Shaping a minibinder for a plant DC-UbP/UBTD2 domain

A cysteine near the end of a helix sits in the middle of this binding site, with valine, isoleucine and alanine nearby and acidic side chains around them. It belongs to our target, a DC-UbP/UBTD2 N-terminal domain-containing protein from vascular plants (Tracheophyta).

The target sequence, which may be a single domain of the protein: MGCVGSTPAKGDGNAKKIRKPKPWKHPQPITKSELEQMRDEFWDTAPHYGGQKEIWDALRAAAAEPDLSQAQVIVDCAGVIVQNTDLTICYDERGAKYELPKYVLSEPTNMIRDN

The starting minibinder, 67 residues long: NKKLIKIIKRFAKFISARSMYKLLKRYVSEEIAEKFRSEVKGLNKSEEKKIIRKYLKILIKRLEAQN

Structure prediction before any mutation:
């Protein structure tokens, strides 16, 4: 019964394995240091706009996890419902929505050197 | 493996019956996951948490034995 509604396009739980976003380009070439700063700023501010701290903590851990099978365990343990398999849109069991920008999930193709 | 176990222990307090079913199905067996589901059916939240903790031990033992 439940919250699924009519057509679960996918992301009805654990049916699909999570993946990295498709290759993407940042509007400007960025350094690794700039990327890290953007990521820290996102994770520090996103919880102020809603959702549960525990879910945000789990998503941060999953996004930072290079092994996708381990990232999968993190989202499963936290009860995260994955709408997009690249983790860009997720929900918790209460129905709160979590949107993750691609830059916290992967590096753009146009990185430049820090040095 | 040890990293998976560490993750599971970190989030242990927040593992719901739905999450436990998924973990058991993925890392133990469908038979154990279905047994878990039947055991929690109709229980109140206090009793449900006891069953979740019981199966959490099974899950961790399985992961320790795997590697």
């Amino acid at each position: 019964m439940g919250c699924v509604g009519s057509t679960p396009a996918k992301g009805d739980g654990n049916a699909k394995k999570i993946r990295k976003p498709k290759p993407w380009k940042h509007p400007q070439p960025i350094t690794k240091s700039e990327l890290e700063q953007m990521r820290d700023e996102f994770w520090d501010t996103a919880p102020h706009y809603g959702g549960q701290k525990e879910i945000w903590d789990a998503l941060r851990a999953a996004a930072a996890e290079p092994d996708l099978s381990q990232a999968q365990v993190i989202v499963d343990c936290a009860g995260v419902i994955v709408q997009n398999t690249d983790l860009t849109i997720c929900y918790d069991e209460r129905g709160a929505k979590y949107e993750l920008p691609k830059y916290v999930l992967s590096e753009p193709t146009n990185m430049i050197r820090d040095n | 493996n040890k990293k998976l176990i560490k993750i599971i222990k970190r989030f242990a307090k927040f593992i719901s019956a739905r999450s436990m079913y998924k973990l058991l199905k993925r890392y133990v067996s469908e038979e154990i996951a279905e047994k878990f589901r039947s055991e929690v059916k109709g229980l109140n939240k206090s009793e449900e948490k006891k069953i979740i903790r019981k199966y959490l031990k099974i899950l961790i033992k399985r992961l320790e034995a795997q590697n």

The binder's first helix lays Leu4, Ile7, Ile8 and Phe11 across a patch that includes target Ala58, Val73, Ile74 and Cys77, while its second helix runs past target Asp76. Each round makes substitutions in the incumbent, the best design so far. All structures here are predictions, and every change in binding is calculated from them rather than measured.

What does K22Y + I32M do to the starting design? It leaves the ranking about the same, so neither substitution is kept. Lys22 in the binder's second helix rests against target Asn14, a contact that tyrosine gives up, and position 32 in the third helix makes no lasting target contact before or after.

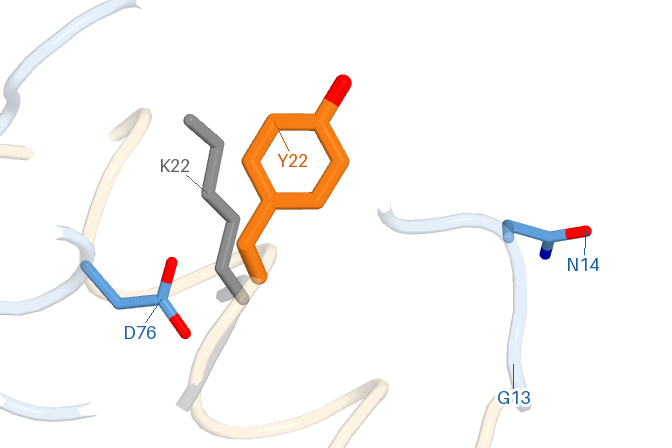
K22Y, with the old side chain in gray, the new one in orange, and target Gly13, Asn14 and Asp76 in blue. Here and below, any dashes link polar atoms that lie close in one sampled model; the description keeps to bonds found in a majority of the models.

Does K3R, one positive side chain for another, matter? The calculation has no real preference, and lysine stays. Arginine keeps the first helix's salt bridge to target Glu65 but loses the packing against target Gln70.

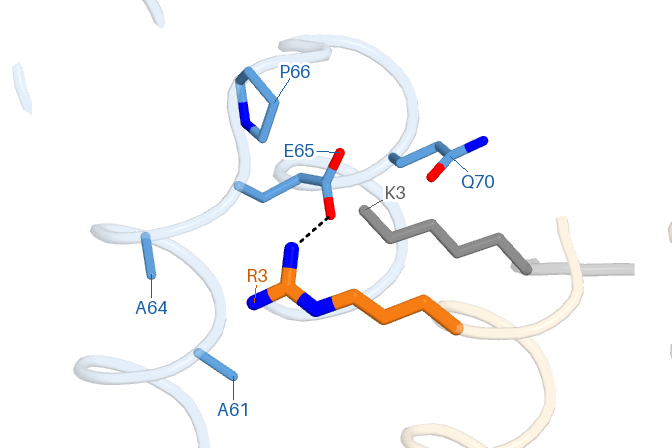
K3R beside target Glu65, Pro66 and Gln70.

How does I60L fare? It ranks about level with the incumbent and is set aside. Neither isomer steadily touches the target from this spot in the binder's fourth helix, which probably explains the indifference.

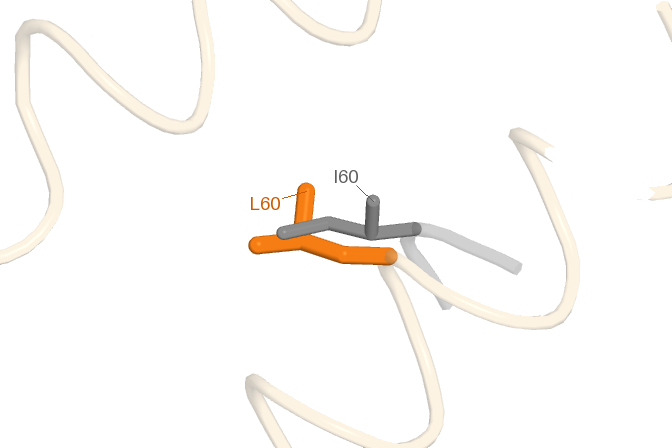
I60L, with no target residue close enough to draw.

What happens with R18A + L23F, both in the second helix? The design ranks lower and can no longer be placed confidently on the target. Binder Arg18 only grazes the target, near Ile81 and Glu93 among others, while binder Leu23 sits against target Cys77. A rigid ring might crowd that spot, but either substitution could be responsible, and both are dropped.

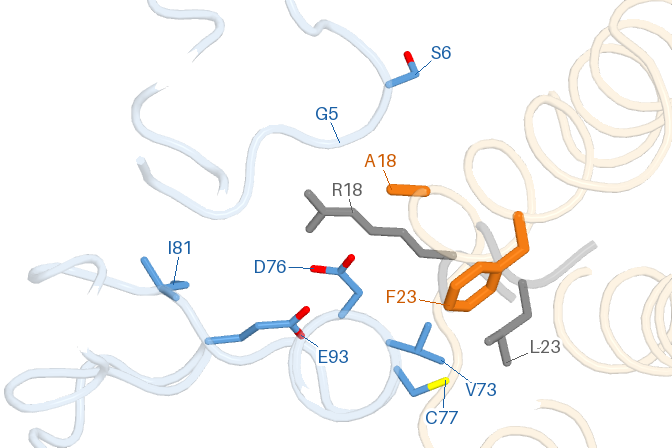
R18A + L23F near target Val73, Asp76, Cys77, Ile81 and Glu93.

And A17P? The ranking is essentially unchanged, so the incumbent stands. Neither residue makes a lasting target contact. Proline often disrupts helices, but position 17 begins the binder's second helix, where its ring is usually easy to accommodate.

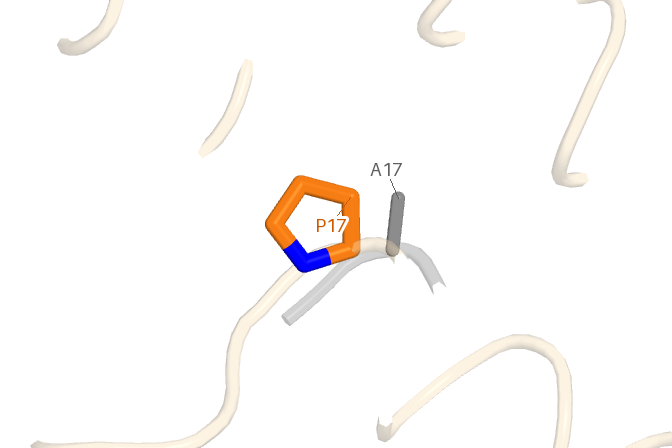
A17P, with no target residue within drawing distance.

What do we get from I7Y + L23M? The result is a near tie, and the pair is left behind. Tyrosine keeps the isoleucine's contact with target Ile74 and also reaches Ala58 and Ala61, while methionine covers target Asp76 as well as Cys77. Losses elsewhere may offset these gains: binder Phe11 leaves target Ile74, and binder Lys3 lets go of target Glu65 and Gln70.

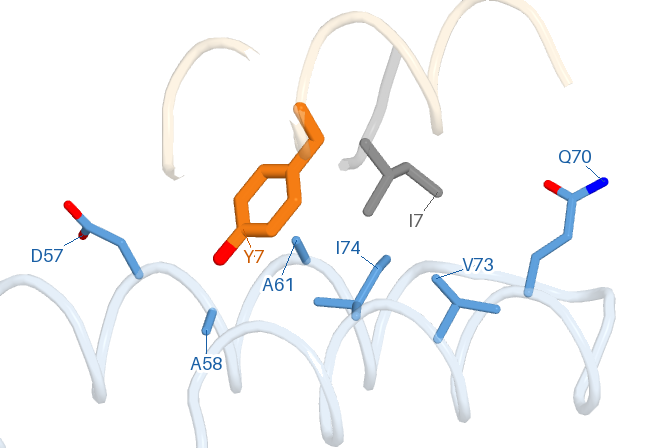
I7Y among target Ala58, Ala61, Val73 and Ile74.

What comes of removing a charge with E48Q? Predicted binding stays about where it is, and glutamate remains. This fourth-helix position lies off the interface before and after, and new contacts from binder Ile7 to target Gln70 and Val73 bring no clear benefit.

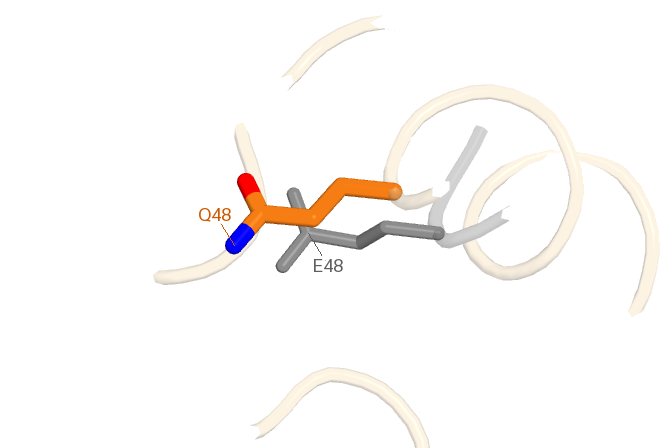
E48Q, with no target residue near enough to appear.

Where does K22I rank? It roughly ties with the incumbent and is not kept. The side chain trades packing against target Asn14 for target Asp76. Elsewhere, binder Arg18 settles against target Glu93 and binder Lys3 loses its salt bridge.

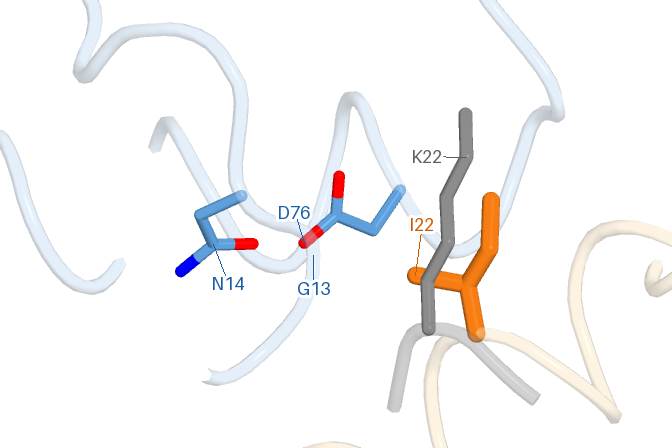
K22I beside target Gly13, Asn14 and Asp76.

How does the second helix respond to R26T + Y27M? The ranking hardly moves, and neither substitution is adopted. Threonine gives up the arginine's salt bridge to target Asp76 and its contact with Gln72, but binder Lys22 now pairs with that aspartate, which may compensate. Methionine lies against target Val73, as tyrosine does.

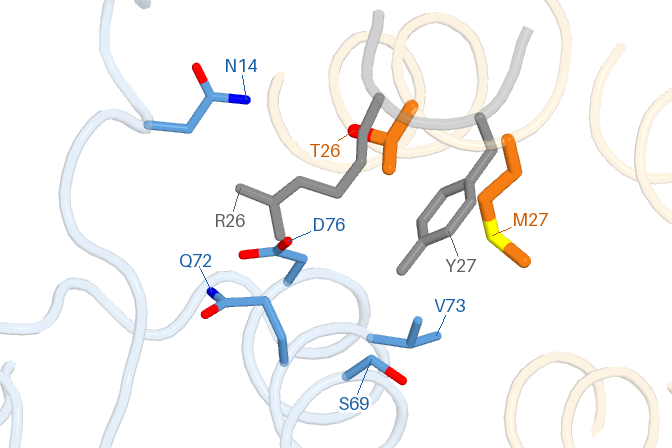
R26T + Y27M near target Gln72, Val73 and Asp76.

What about S16K, in the loop between the first two helices? It is neither favored nor disfavored, so serine stays. Serine forms a hydrogen bond with target Glu93, whereas the longer lysine only brushes it. Placing opposite charges near each other does not guarantee a salt bridge.

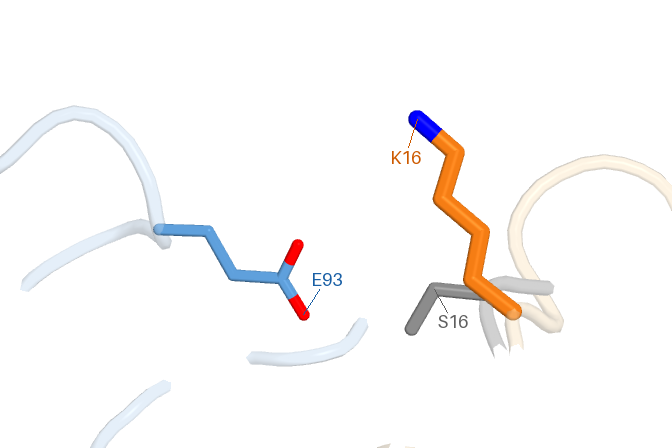
S16K next to target Glu93.

Which way does N1Y + L4N go? It gives a poorer predicted binder, with no reliable placement on the target, and is discarded. Binder Asn1 has no stable partner on the target, but Leu4 rests on target Gln70 and Val73. A polar amide is a poor match for valine, which makes L4N the likelier cause, although the two substitutions are not tested apart.

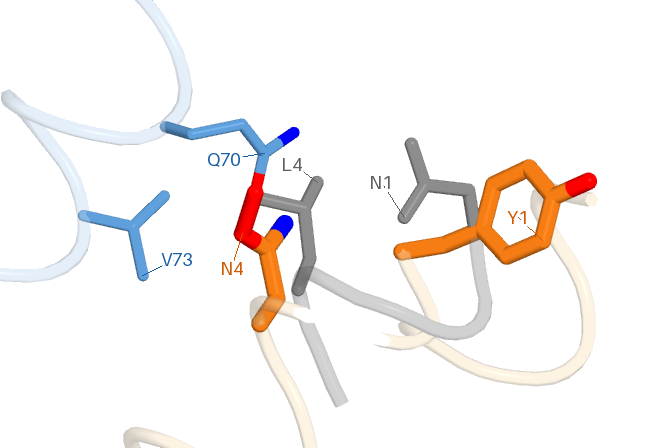
N1Y + L4N with target Gln70 and Val73.

Does R10Y change the picture? The design ranks much as before, and the incumbent holds. Arginine, in the first helix, only skims target Asp57 and Ala61, while tyrosine makes a hydrogen bond to that aspartate. Neighboring contacts shift both ways, with binder Phe11 exchanging target Ile74 for Glu54, so gains and losses may cancel.

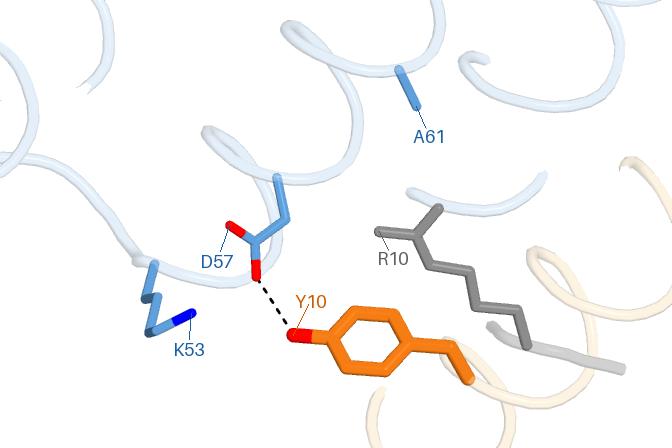
R10Y near target Lys53, Asp57 and Ala61.

What follows from F14L + A17P? The modelled interface improves greatly, and this design becomes the incumbent. At the end of the first helix, binder Phe14 touches only target Glu54, whereas leucine also reaches target Ile55 and Ala78. Binder Ile7 gains contacts with target Gln70 and Val73, and binder Ile15 with target Cys77. The smaller, branched leucine seems to fit this nonpolar spot better than a flat ring, letting the helix settle. Pro17 has no lasting target contact and makes little difference alone, so F14L probably drives the gain, though the two could cooperate.

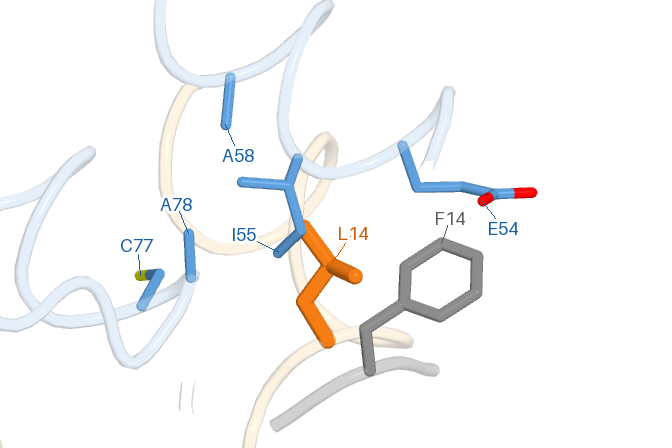
F14L among target Glu54, Ile55, Ala58, Cys77 and Ala78.

How does K3R + L14A compare with this new incumbent? It is strongly disfavored by the calculation and is rejected. Alanine loses the leucine's hold on target Glu54, Ile55 and Ala78, presumably because a methyl group cannot reach them. Arg3 also keeps only a faint contact with target Glu65 in place of a salt bridge. Since K3R alone matters little in the starting design, suspicion falls mainly on L14A.

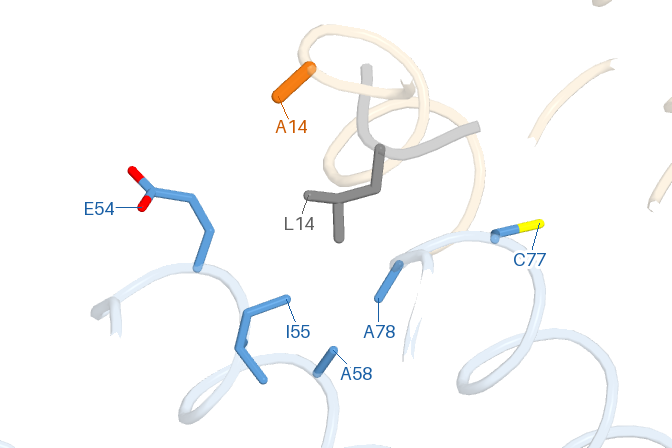
L14A facing target Glu54, Ile55 and Ala78.

What if that first-helix charge is removed with K3I? Predicted binding is much the same, and lysine is retained. Isoleucine still touches target Gln70 but cannot form the salt bridge to Glu65, while binder Arg18 picks up target Ile81. The salt bridge appears dispensable.

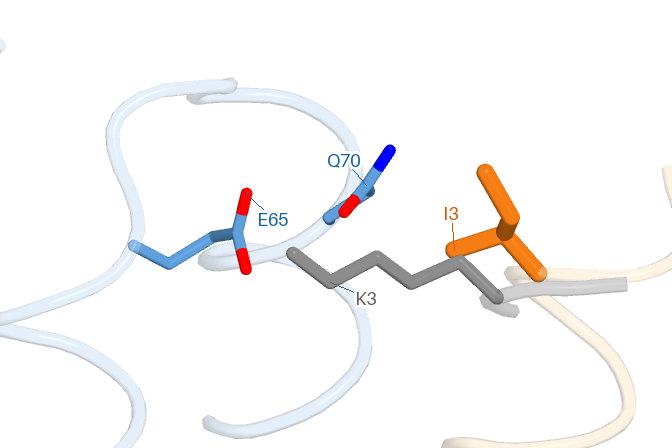
K3I beside target Glu65 and Gln70.

Where does I7A + S16T land? It comes out about even and is not carried forward. Binder Ile7 lies across target Gln70, Val73 and Ile74, which alanine scarcely reaches. Threonine keeps the hydrogen bond to target Glu93 and adds packing there, and the binder's backbone at positions 3 and 4 gains hydrogen bonds to target Gln70. These may make up for the smaller side chain and for backbone hydrogen bonds lost by binder Ser19.

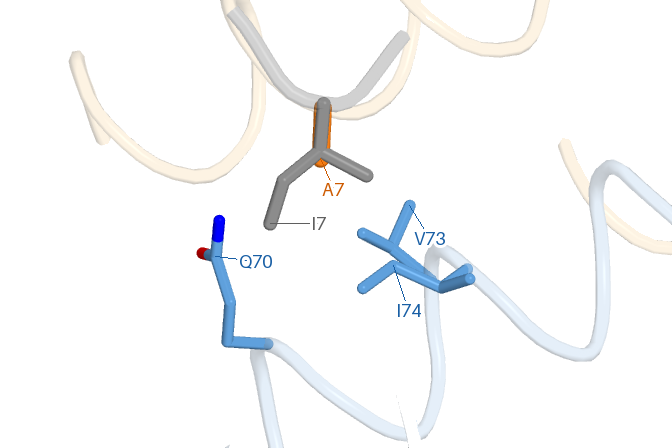
I7A opposite target Gln70, Val73 and Ile74.

What does K22I do in the present incumbent? This time it gives a better predicted binder, and it is kept. Here Lys22 only grazes target Ala15, Asp76 and Val80, whereas isoleucine settles against Ala15 and Asp76. Binder Tyr21 also meets target Gly13, although binder Lys3 loses its salt bridge and Phe11 its contact with target Ala61. The same substitution merely ties in the starting design, so F14L + A17P may have changed how the second helix meets the target's loop. A neutral substitution can be worth revisiting once its surroundings change.

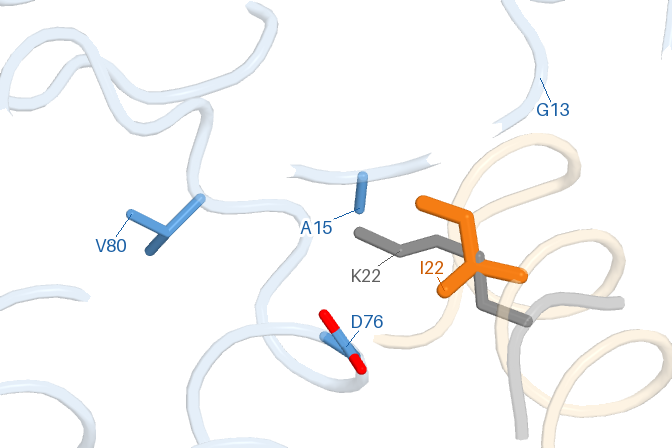
K22I among target Gly13, Ala15, Asp76 and Val80.

What is the effect of L4I + Y27F? The design ranks higher and takes over as the incumbent. Both positions touch target Val73 before and after, and position 4 gives up target Gln70. Binder Phe11 regains target Ala61, while binder Arg26 leaves target Gln72. Reshaping one side chain and removing a hydroxyl from the other may suit the nonpolar valine, but the contacts do not clearly explain the gain, and neither substitution can be credited alone.

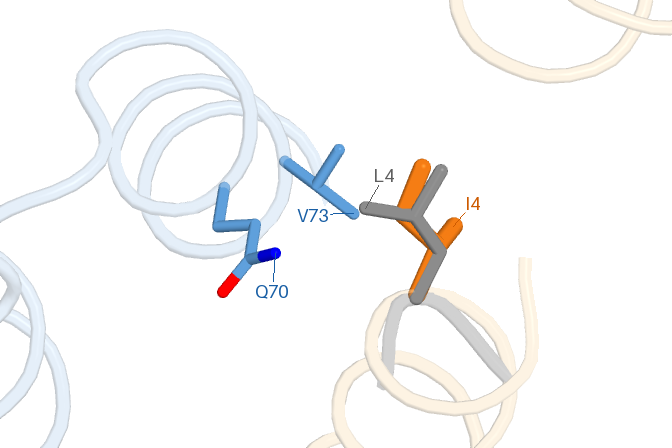
L4I beside target Gln70 and Val73.

How does the calculation treat R10Y + L14K? The modelled interface deteriorates, and both substitutions are dropped. Tyr10 finds no stable partner where arginine lightly touches target Ala61. Lys14 forms a salt bridge with target Glu54 but gives up the leucine's packing, including that against target Ile55 and Ala78, and binder Ile15 loses target Cys77. With R10Y about neutral earlier, the likely reading is that a charge pair cannot replace nonpolar packing at position 14.

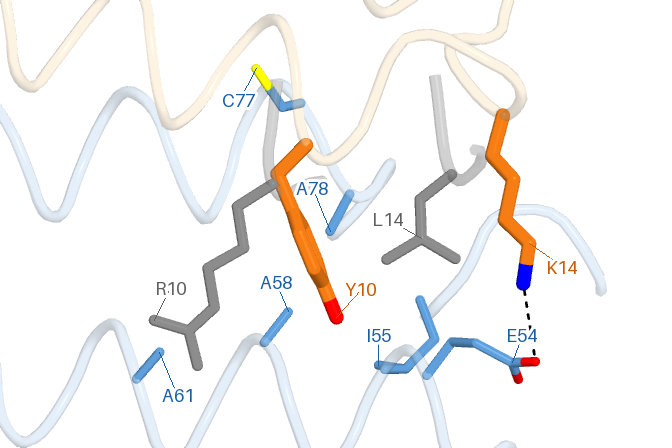
R10Y + L14K near target Glu54, Ile55, Ala61 and Ala78.

The best design overall carries L4I + F14L + A17P + K22I + Y27F. It ranks far higher than the starting design, and its interface is predicted with confidence.

Its sequence: NKKIIKIIKRFAKLISPRSMYILLKRFVSEEIAEKFRSEVKGLNKSEEKKIIRKYLKILIKRLEAQN

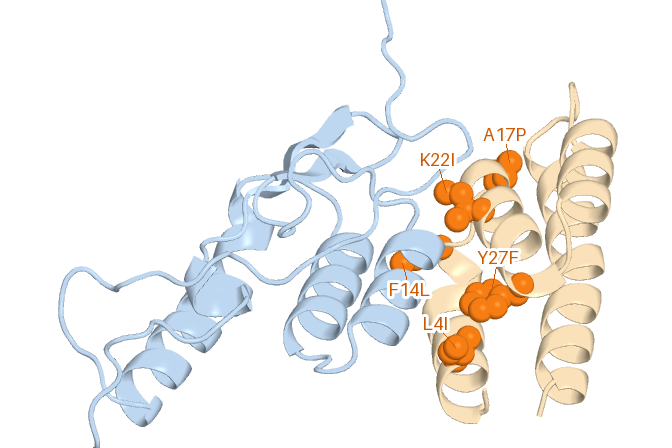
The final complex, with the target in pale blue, the binder in pale orange, and the side chains that differ from the start as orange spheres.

What, then, does this target want from a binder? The predictions favor a nonpolar face along the first helix, with Ile4, Ile7, Ile8 and Phe11 covering target Ala58, Ala61, Val73, Ile74 and Cys77. The clearest preference is at binder position 14, where a medium-sized aliphatic side chain reaches target Ile55 and Ala78: designs with leucine outrank those with phenylalanine, alanine or lysine. Position 7 looks more forgiving.

Beyond that helix, the favored design surrounds target Cys77 with Ile15, Ser19 and Leu23, sets Ile22 against target Ala15 and Asp76, and places nonpolar Phe27 on target Val73. Small polar side chains supply hydrogen bonds, from Ser16 to target Glu93 and from Ser19 to the target backbone at Asp76, Cys77 and Gly79.

The predictions argue against a tiny or charged residue at position 14. Less certainly, since each comes with another substitution never tried alone, they also discourage a polar residue at position 4 and an aromatic ring at position 23. Adjusting salt bridges at the rim or residues away from the interface does little in the calculation, which mostly favors nonpolar side chains shaped to fit the patch around target Val73, Cys77 and Ala78.